Binder edits against a DUF2237 domain-containing protein

A tyrosine on a loop of the target, a DUF2237 domain-containing protein, lay among leucine, proline and serine side chains of the starting 64-residue minibinder. All structures and outcomes here came from modelling, and although plausible, none was verified by measurement.

Target sequence: MSQTTEKPKALNVLGTTLESCCIDPMTGYWRDGYCRTANEDQGTHVVCAIMTQEFLDFTKSKGNDLTRPIPAYQFPGLKPGDKWCLCILRWLEAEKVGKAPKVSLKSTDDKALEYTTIELLQKYVVDE

Starting binder: QLSQDRLYDIGDEVLEELIKEGKKLTMKSITKRLKEKGVSKIDIKKIKQIPIDHNSPKYLQNDN

Co-folded model of the target and the binder:
Amino acid sequence: MSQTTEKPKALNVLGTTLESCCIDPMTGYWRDGYCRTANEDQGTHVVCAIMTQEFLDFTKSKGNDLTRPIPAYQFPGLKPGDKWCLCILRWLEAEKVGKAPKVSLKSTDDKALEYTTIELLQKYVVDE
Amino acid sequence: QLSQDRLYDIGDEVLEELIKEGKKLTMKSITKRLKEKGVSKIDIKKIKQIPIDHNSPKYLQNDN
């Protein structure tokens, strides 16, 4: 008997229940649409972000080509306008040079607050 | 030193080979194949970052 309803729910950076980031493309470490994380998620993919061409170009220039599909990793390739659970360190790398994409705070796991502040994230907030 | 596109191409080749051989896609199996292909330690490190950057749910899967 599964007891999945008793499992603790992840919280977003606002302290409420983490909301789904995107199912098309299907994102999340478990490909279930949520930017939740666990210790095995080495990239800490907690930031629900809306892709821009500027960010995609920048992160590619740093070795992170998110435009290229990799089917074996269930990674579809991203386009401007797509939502995706980004690595927190890659988001911060872009933020340092003013190229970070906008984020959904309701869909960003509160683990992000170990790396940055709610005040910084709020500068990039987007309404869905 | 290899270009970024070549690093991604080599990574794809390793994944395709392992899948064709019926082997699991793990960090260990990928690293072993890259070493067998003579890829430098520096380039191996770059290629191993790709599944991390792409939030790969399967690169660490093991048969349990």

That tyrosine was the target's Tyr73, in a site made mostly of loops. The binder's first helix ran along target residues Lys60 to Tyr73, while its third helix and the following loop reached Tyr29, Arg31, His45 and Arg90. Below, edited residues belong to the binder and their contact partners to the target. Each variant was built on and compared with the current lead, initially the starting design.

The first edit was His54Asp. The histidine had packed against the target's Leu66, Ile70 and Phe75 and hydrogen-bonded to the backbone of Asp65, while its own backbone bonded to Arg31. The edit was predicted to impair binding severely, and no reliable pose emerged. A short, charged carboxylate probably could not replace a ring among these nonpolar side chains.

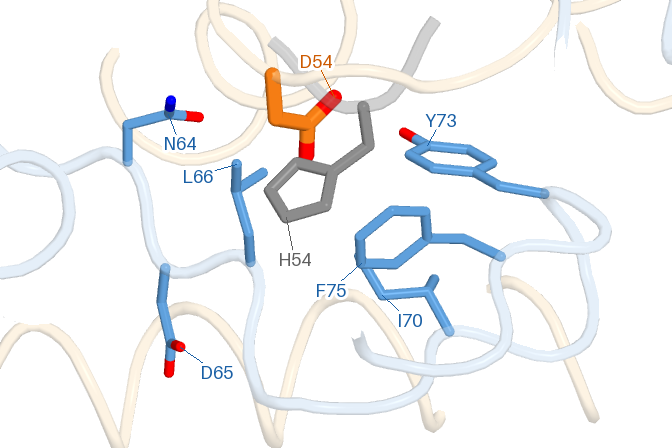
His54Asp near target Leu66, Ile70 and Phe75, with the old side chain gray, the new one orange and target residues blue. Here and below, any dashes link polar atoms that lie close in one sampled model; some don't hold up in repeat predictions, and the text doesn't count them.

Asp53Ser/Tyr59Arg replaced an aspartate that lay against Asn64 and formed a salt bridge with Arg90, and a tyrosine with no steady contact. This variant was a poorer predicted binder. The serine only brushed its neighbors, and the arginine grazed Gln74. Losing the charge pair plausibly cost more than a new one, from binder Lys58 to target Glu40, returned.

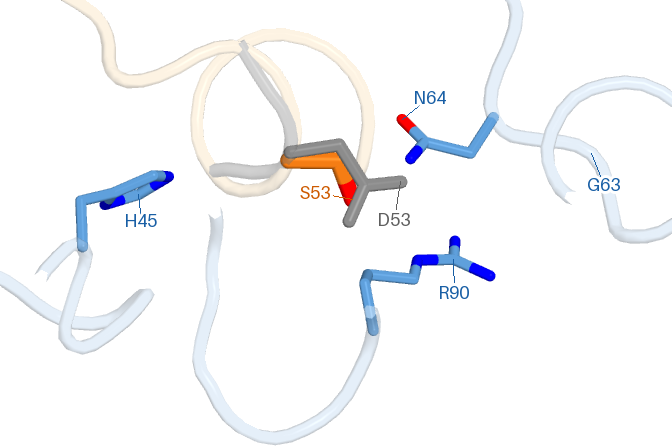
Asp53Ser with target His45, Asn64 and Arg90.

In Gly11Leu/Asn55Gln, the glycine had lacked a steady partner, while the asparagine had packed against Tyr29 and His45 and hydrogen-bonded to Arg31 and His45. The pair was predicted to be harmless but no help, so the current lead stayed. Leu11 skimmed Tyr73 and Gln55 kept only the Tyr29 packing, suggesting that the asparagine's bonds were dispensable or compensated.

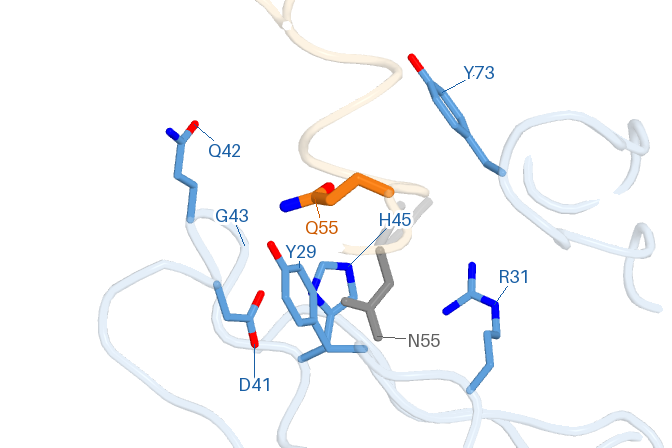
Asn55Gln with target Tyr29, Arg31 and His45.

Asp12Asn/Ser56Pro changed an aspartate paired with Arg68 and a serine resting on Tyr73. It was predicted to improve binding and became the current lead. Asn12 gave up the salt bridge, Pro56 stayed on Tyr73, and the binder's Ile19 and Leu25 reached target Ala72. Proline may have stiffened the loop against the aromatic ring, though this variant could not separate the edits.

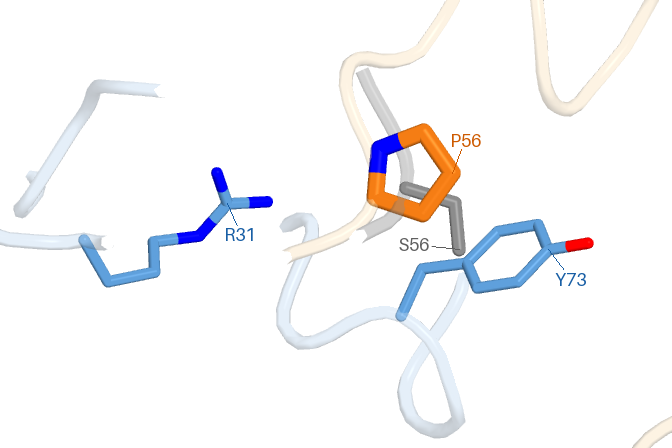
Ser56Pro with target Arg31 and Tyr73.

Next came Tyr8Asn/Gln61Ser. Tyr8 had lain across Asp65 and Arg68, hydrogen-bonding to the backbone of Gly63 and Asp65, whereas Gln61 had scarcely met Tyr29. The result was a far poorer predicted binder that could not be placed with confidence. The tyrosine was the likelier loss, since asparagine has neither its reach nor its broad face.

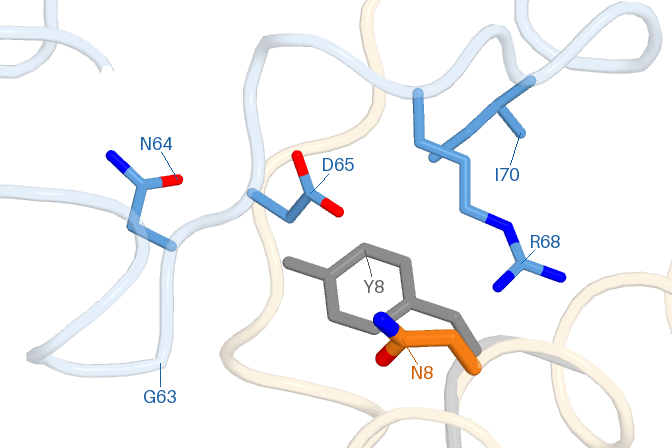
Tyr8Asn, laid onto the earlier design's pose, with target Gly63, Asp65 and Arg68.

Asp53Tyr, on its own, removed the aspartate that touched Asn64 and paired with Arg90. It was computed to be highly unfavorable, leaving no dependable pose. A bulky neutral ring would forfeit the salt bridge and might crowd this polar spot.

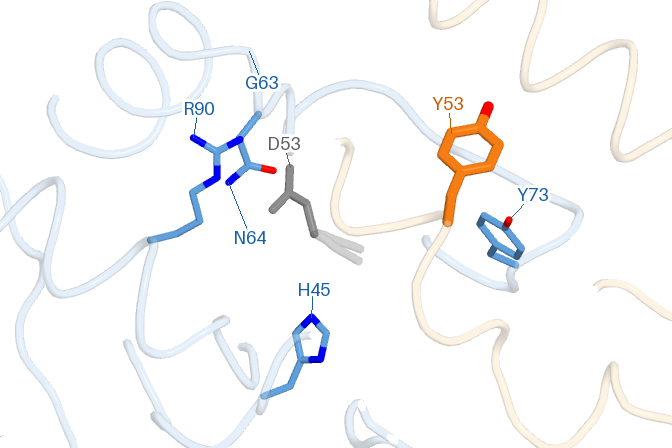
Asp53Tyr, laid onto the earlier design's pose, with target His45, Asn64 and Arg90.

Gln49Pro/Tyr59Phe altered a glutamine in faint contact with Arg90 and a tyrosine that, in the current lead, packed against and hydrogen-bonded to Gln74. The combination was predicted to be very harmful. Pro49 had no steady partner, and Phe59, lacking the hydroxyl, only grazed Gln74. Either that lost bond or a proline disturbing the binder's third helix could have been responsible.

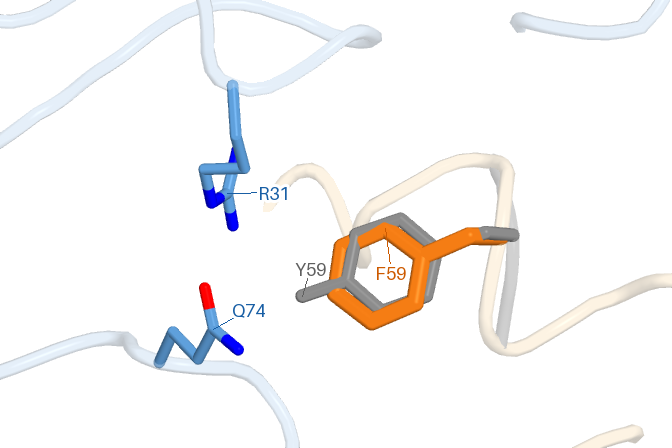
Tyr59Phe with target Arg31 and Gln74.

Asp53Glu/Leu60Arg lengthened the acid facing Asn64 and Arg90 and replaced a leucine lying on Tyr73. This pair was predicted to impair binding greatly. Glu53 retained the salt bridge, but Arg60 made no steady contact, and binder Leu25 left Ala72 and Tyr73. Reduced nonpolar cover on Tyr73 may have mattered, although the longer acid could not be ruled out.

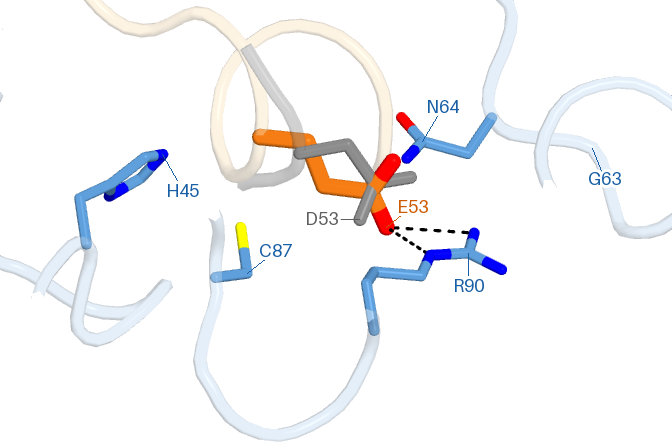
Asp53Glu with target His45, Asn64 and Arg90.

Pro56Ala exchanged only the proline that sat on Tyr73. The edit was computed to be unfavorable. Alanine still touched the tyrosine, but binder Ile19 and Leu25 lost their packing on the Ala72–Tyr73 patch. This isolated a benefit of proline over alanine, perhaps from holding the loop in shape.

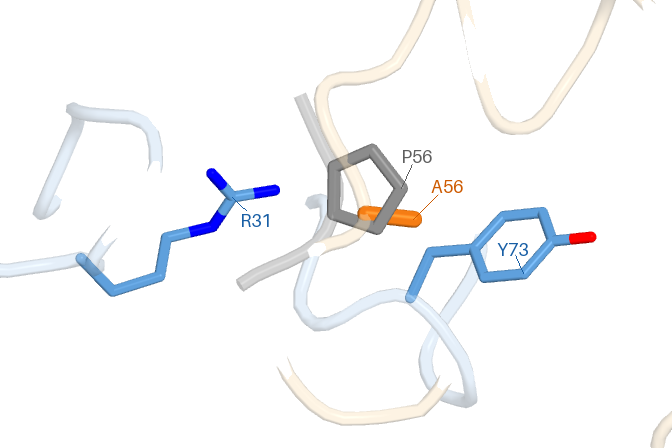
Pro56Ala with target Arg31 and Tyr73.

With Tyr8Arg/Tyr59Asn, one tyrosine gave up its place by Gly63, Asp65 and Arg68, and the other its place by Gln74. The variant was a much poorer predicted binder, with no trustworthy pose. Arginine at position 8 might have been repelled by the target's Arg68, but the loss of either ring could also explain the result.

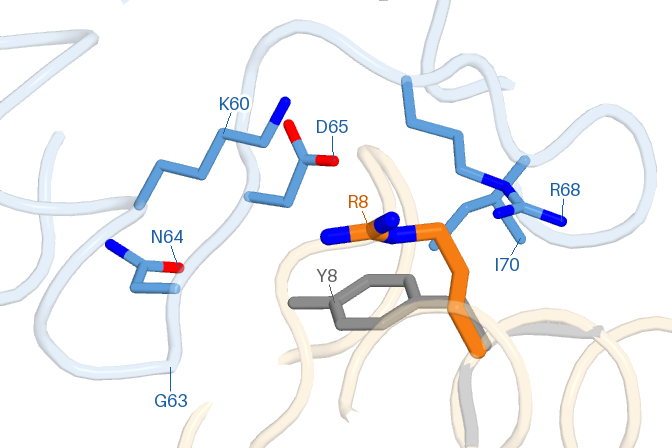
Tyr8Arg, laid onto the earlier design's pose, with target Gly63, Asp65 and Arg68.

Asp9Glu/Leu25Gln involved another salt-bridge partner of Arg68 and the leucine against Ala72 and Tyr73. These edits were predicted to be severely harmful, and the model settled on no convincing complex. Glutamate kept the charge but altered its reach, while glutamine put a polar group at a nonpolar contact and may have unsettled the binder's fold. Neither effect was isolated.

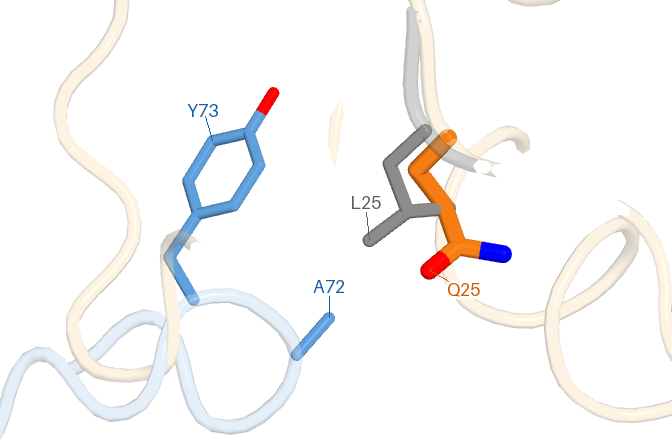
Leu25Gln, laid onto the earlier design's pose, with target Ala72 and Tyr73.

In Asp53Gly/Lys58Leu, the aspartate had met Asn64 and Arg90, and the lysine had packed against Tyr29 and Trp30, with a backbone bond to Tyr29. The change was computed to be strongly unfavorable. Leu58 packed against both aromatics and Glu40, but Gly53 made only glancing contacts. The missing salt bridge, together with glycine's flexibility in a helix, was a likely cause.

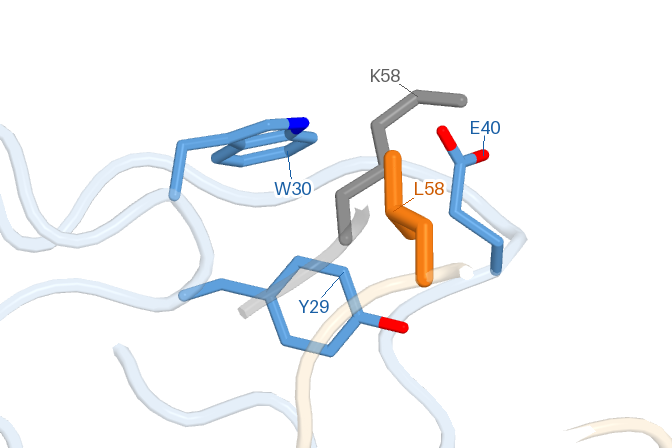
Lys58Leu with target Tyr29, Trp30 and Glu40.

Asn55Gly removed a side chain that packed against and hydrogen-bonded to His45, at a position whose backbone bonded to Arg31 and His45. This was a better predicted binder and became the current lead. Gly55 kept the backbone bond to Arg31, and binder His54 regained its own. Glycine probably let the main chain fit more closely. Binder Leu25 left Ala72 and Tyr73 here too, so that loss alone need not be costly.

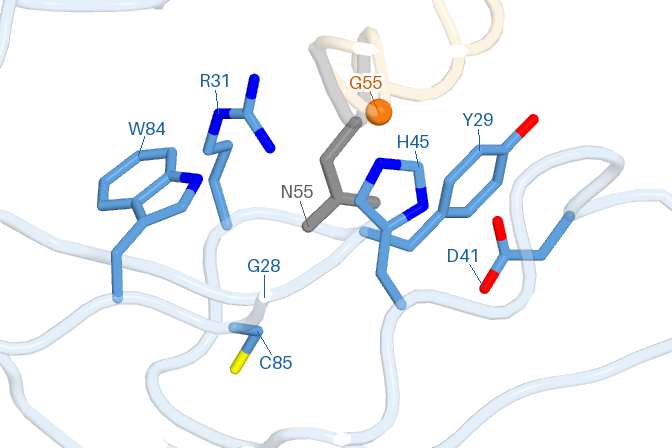
Asn55Gly with target Tyr29, Arg31 and His45.

Gly11Asn/Pro57Gly changed a glycine without steady contacts and a proline packed against Arg31, Tyr73 and Gln74. The pair was predicted to be helpful and was carried forward as the current lead. Both new residues touched the target only lightly, but binder Asn12 now packed against Ile70 and bonded to the backbone of Pro69. A freer loop or a firmer first helix may have allowed this reseating.

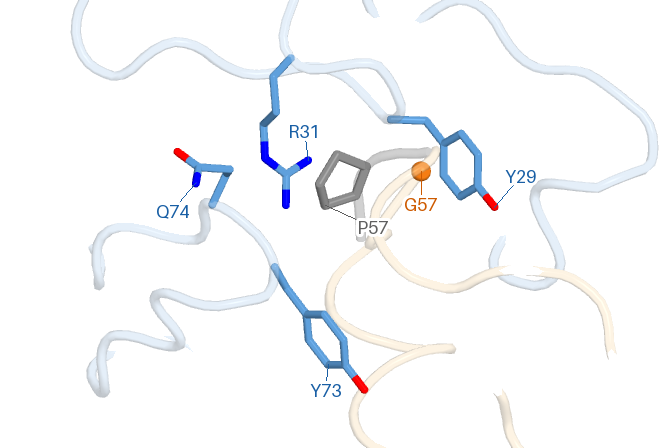
Pro57Gly with target Arg31, Tyr73 and Gln74.

Ile50Glu/Pro56Ser replaced an isoleucine that grazed Ile70 and the proline on Tyr73. The variant was predicted to impair binding. Glu50 packed against Ile70, and Ser56 stayed on Tyr73 while bonding to Arg31, but binder Gln4 and Tyr8 lost their backbone partners at target Lys60 and Gly63. A looser loop, or a charge beside nonpolar Ile70, may have shifted the binder.

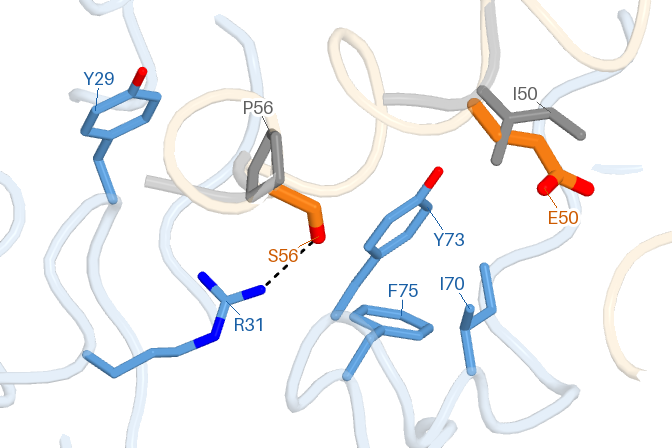
Pro56Ser and Ile50Glu with target Arg31, Ile70 and Tyr73.

Asn12Tyr/Gly57Phe put rings in place of the asparagine at Pro69 and Ile70 and the glycine that skimmed Tyr29. It was a poorer predicted binder. Tyr12 traded its contacts for packing on Pro71, Phe57 still only brushed Tyr29, and binder Asp5 lost a salt bridge with Arg68. The added bulk apparently cost polar contacts and bought little packing.

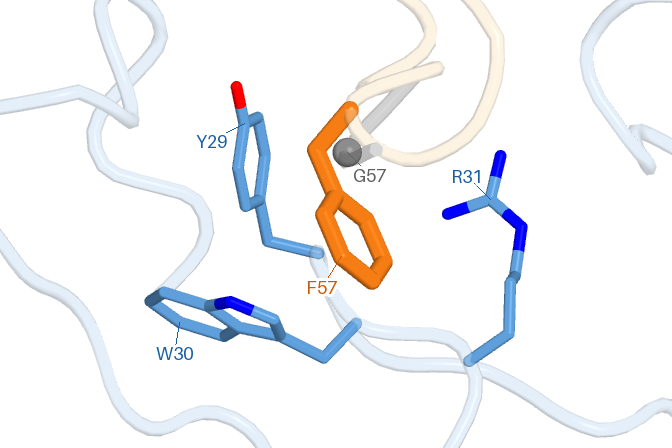
Gly57Phe with target Tyr29, Trp30 and Arg31.

His54Arg replaced the ring set among Leu66, Ile70 and Phe75, at the residue bonded to Arg31 and Asp65. It was computed to be unfavorable. Arginine preserved those bonds and added one to Asn64, but no longer packed against Ile70. As with aspartate, a charged side chain seemed to suit this pocket less well than the compact ring.

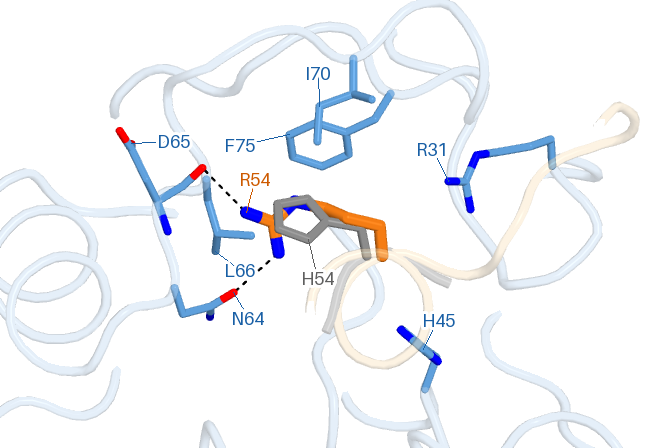
His54Arg with target Asn64, Asp65, Leu66, Ile70 and Phe75.

Ile52Asn/Pro56Tyr changed an isoleucine lying against Gln42 and the proline against Tyr73. The edits were predicted to be harmful. Asn52 lost that packing and made a backbone bond to His45, while Tyr56 remained on Tyr73. The lost isoleucine contact may have contributed, as may the loss of proline's rigidity.

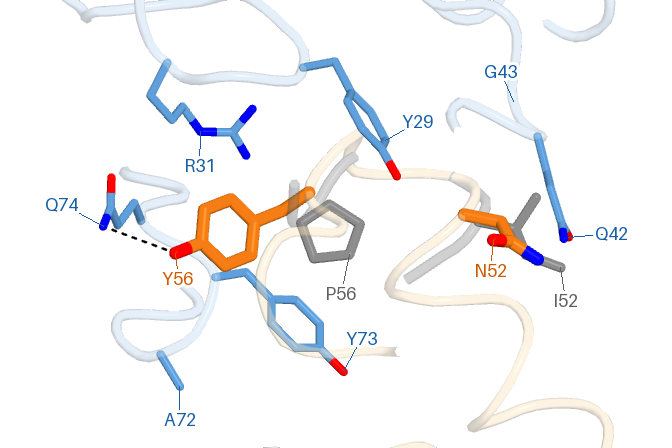
Ile52Asn and Pro56Tyr with target Gln42, Ala72 and Tyr73.

The best design overall carried Gly11Asn/Asp12Asn/Asn55Gly/Ser56Pro/Pro57Gly. It was a far better predicted binder than the start, with a confidently modelled interface.

Final binder: QLSQDRLYDINNEVLEELIKEGKKLTMKSITKRLKEKGVSKIDIKKIKQIPIDHGPGKYLQNDN

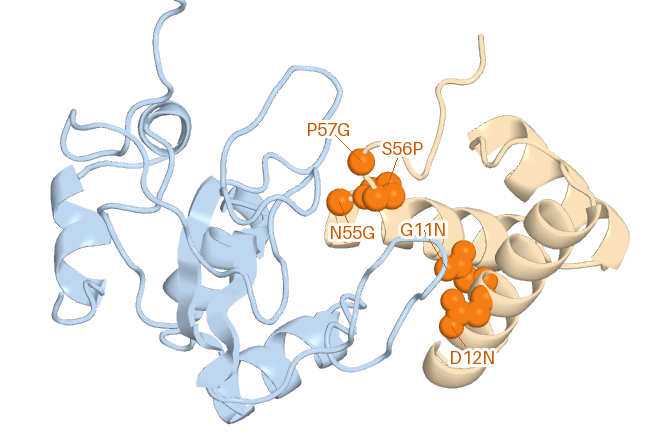
The final complex, with the target pale blue, the binder pale orange and side chains that differ from the start as orange spheres.

For this target, the predictions favored a histidine at binder position 54, filling the pocket of Leu66, Ile70 and Phe75, and an aspartate at 53 facing Arg90. They favored a small, shaped loop after these residues, with glycine at 55 bringing the backbone to Arg31 and His45, and proline at 56 on Tyr73. Evidence from paired edits was less direct, but supported tyrosines at 8 and 59, asparagine at 12 beside the Pro69 backbone, and glycine at 57. The final model also had binder Asp5 and Asp9 paired with target Arg68, and binder Leu15, Ile19 and Pro51 covering the Ala72–Tyr73 patch. The predictions argued against aspartate or arginine at 54, losing the acid at 53, and replacing the proline at 56, and more tentatively against polar substitutes for the leucines at 25 and 60 or added bulk at 12 and 57.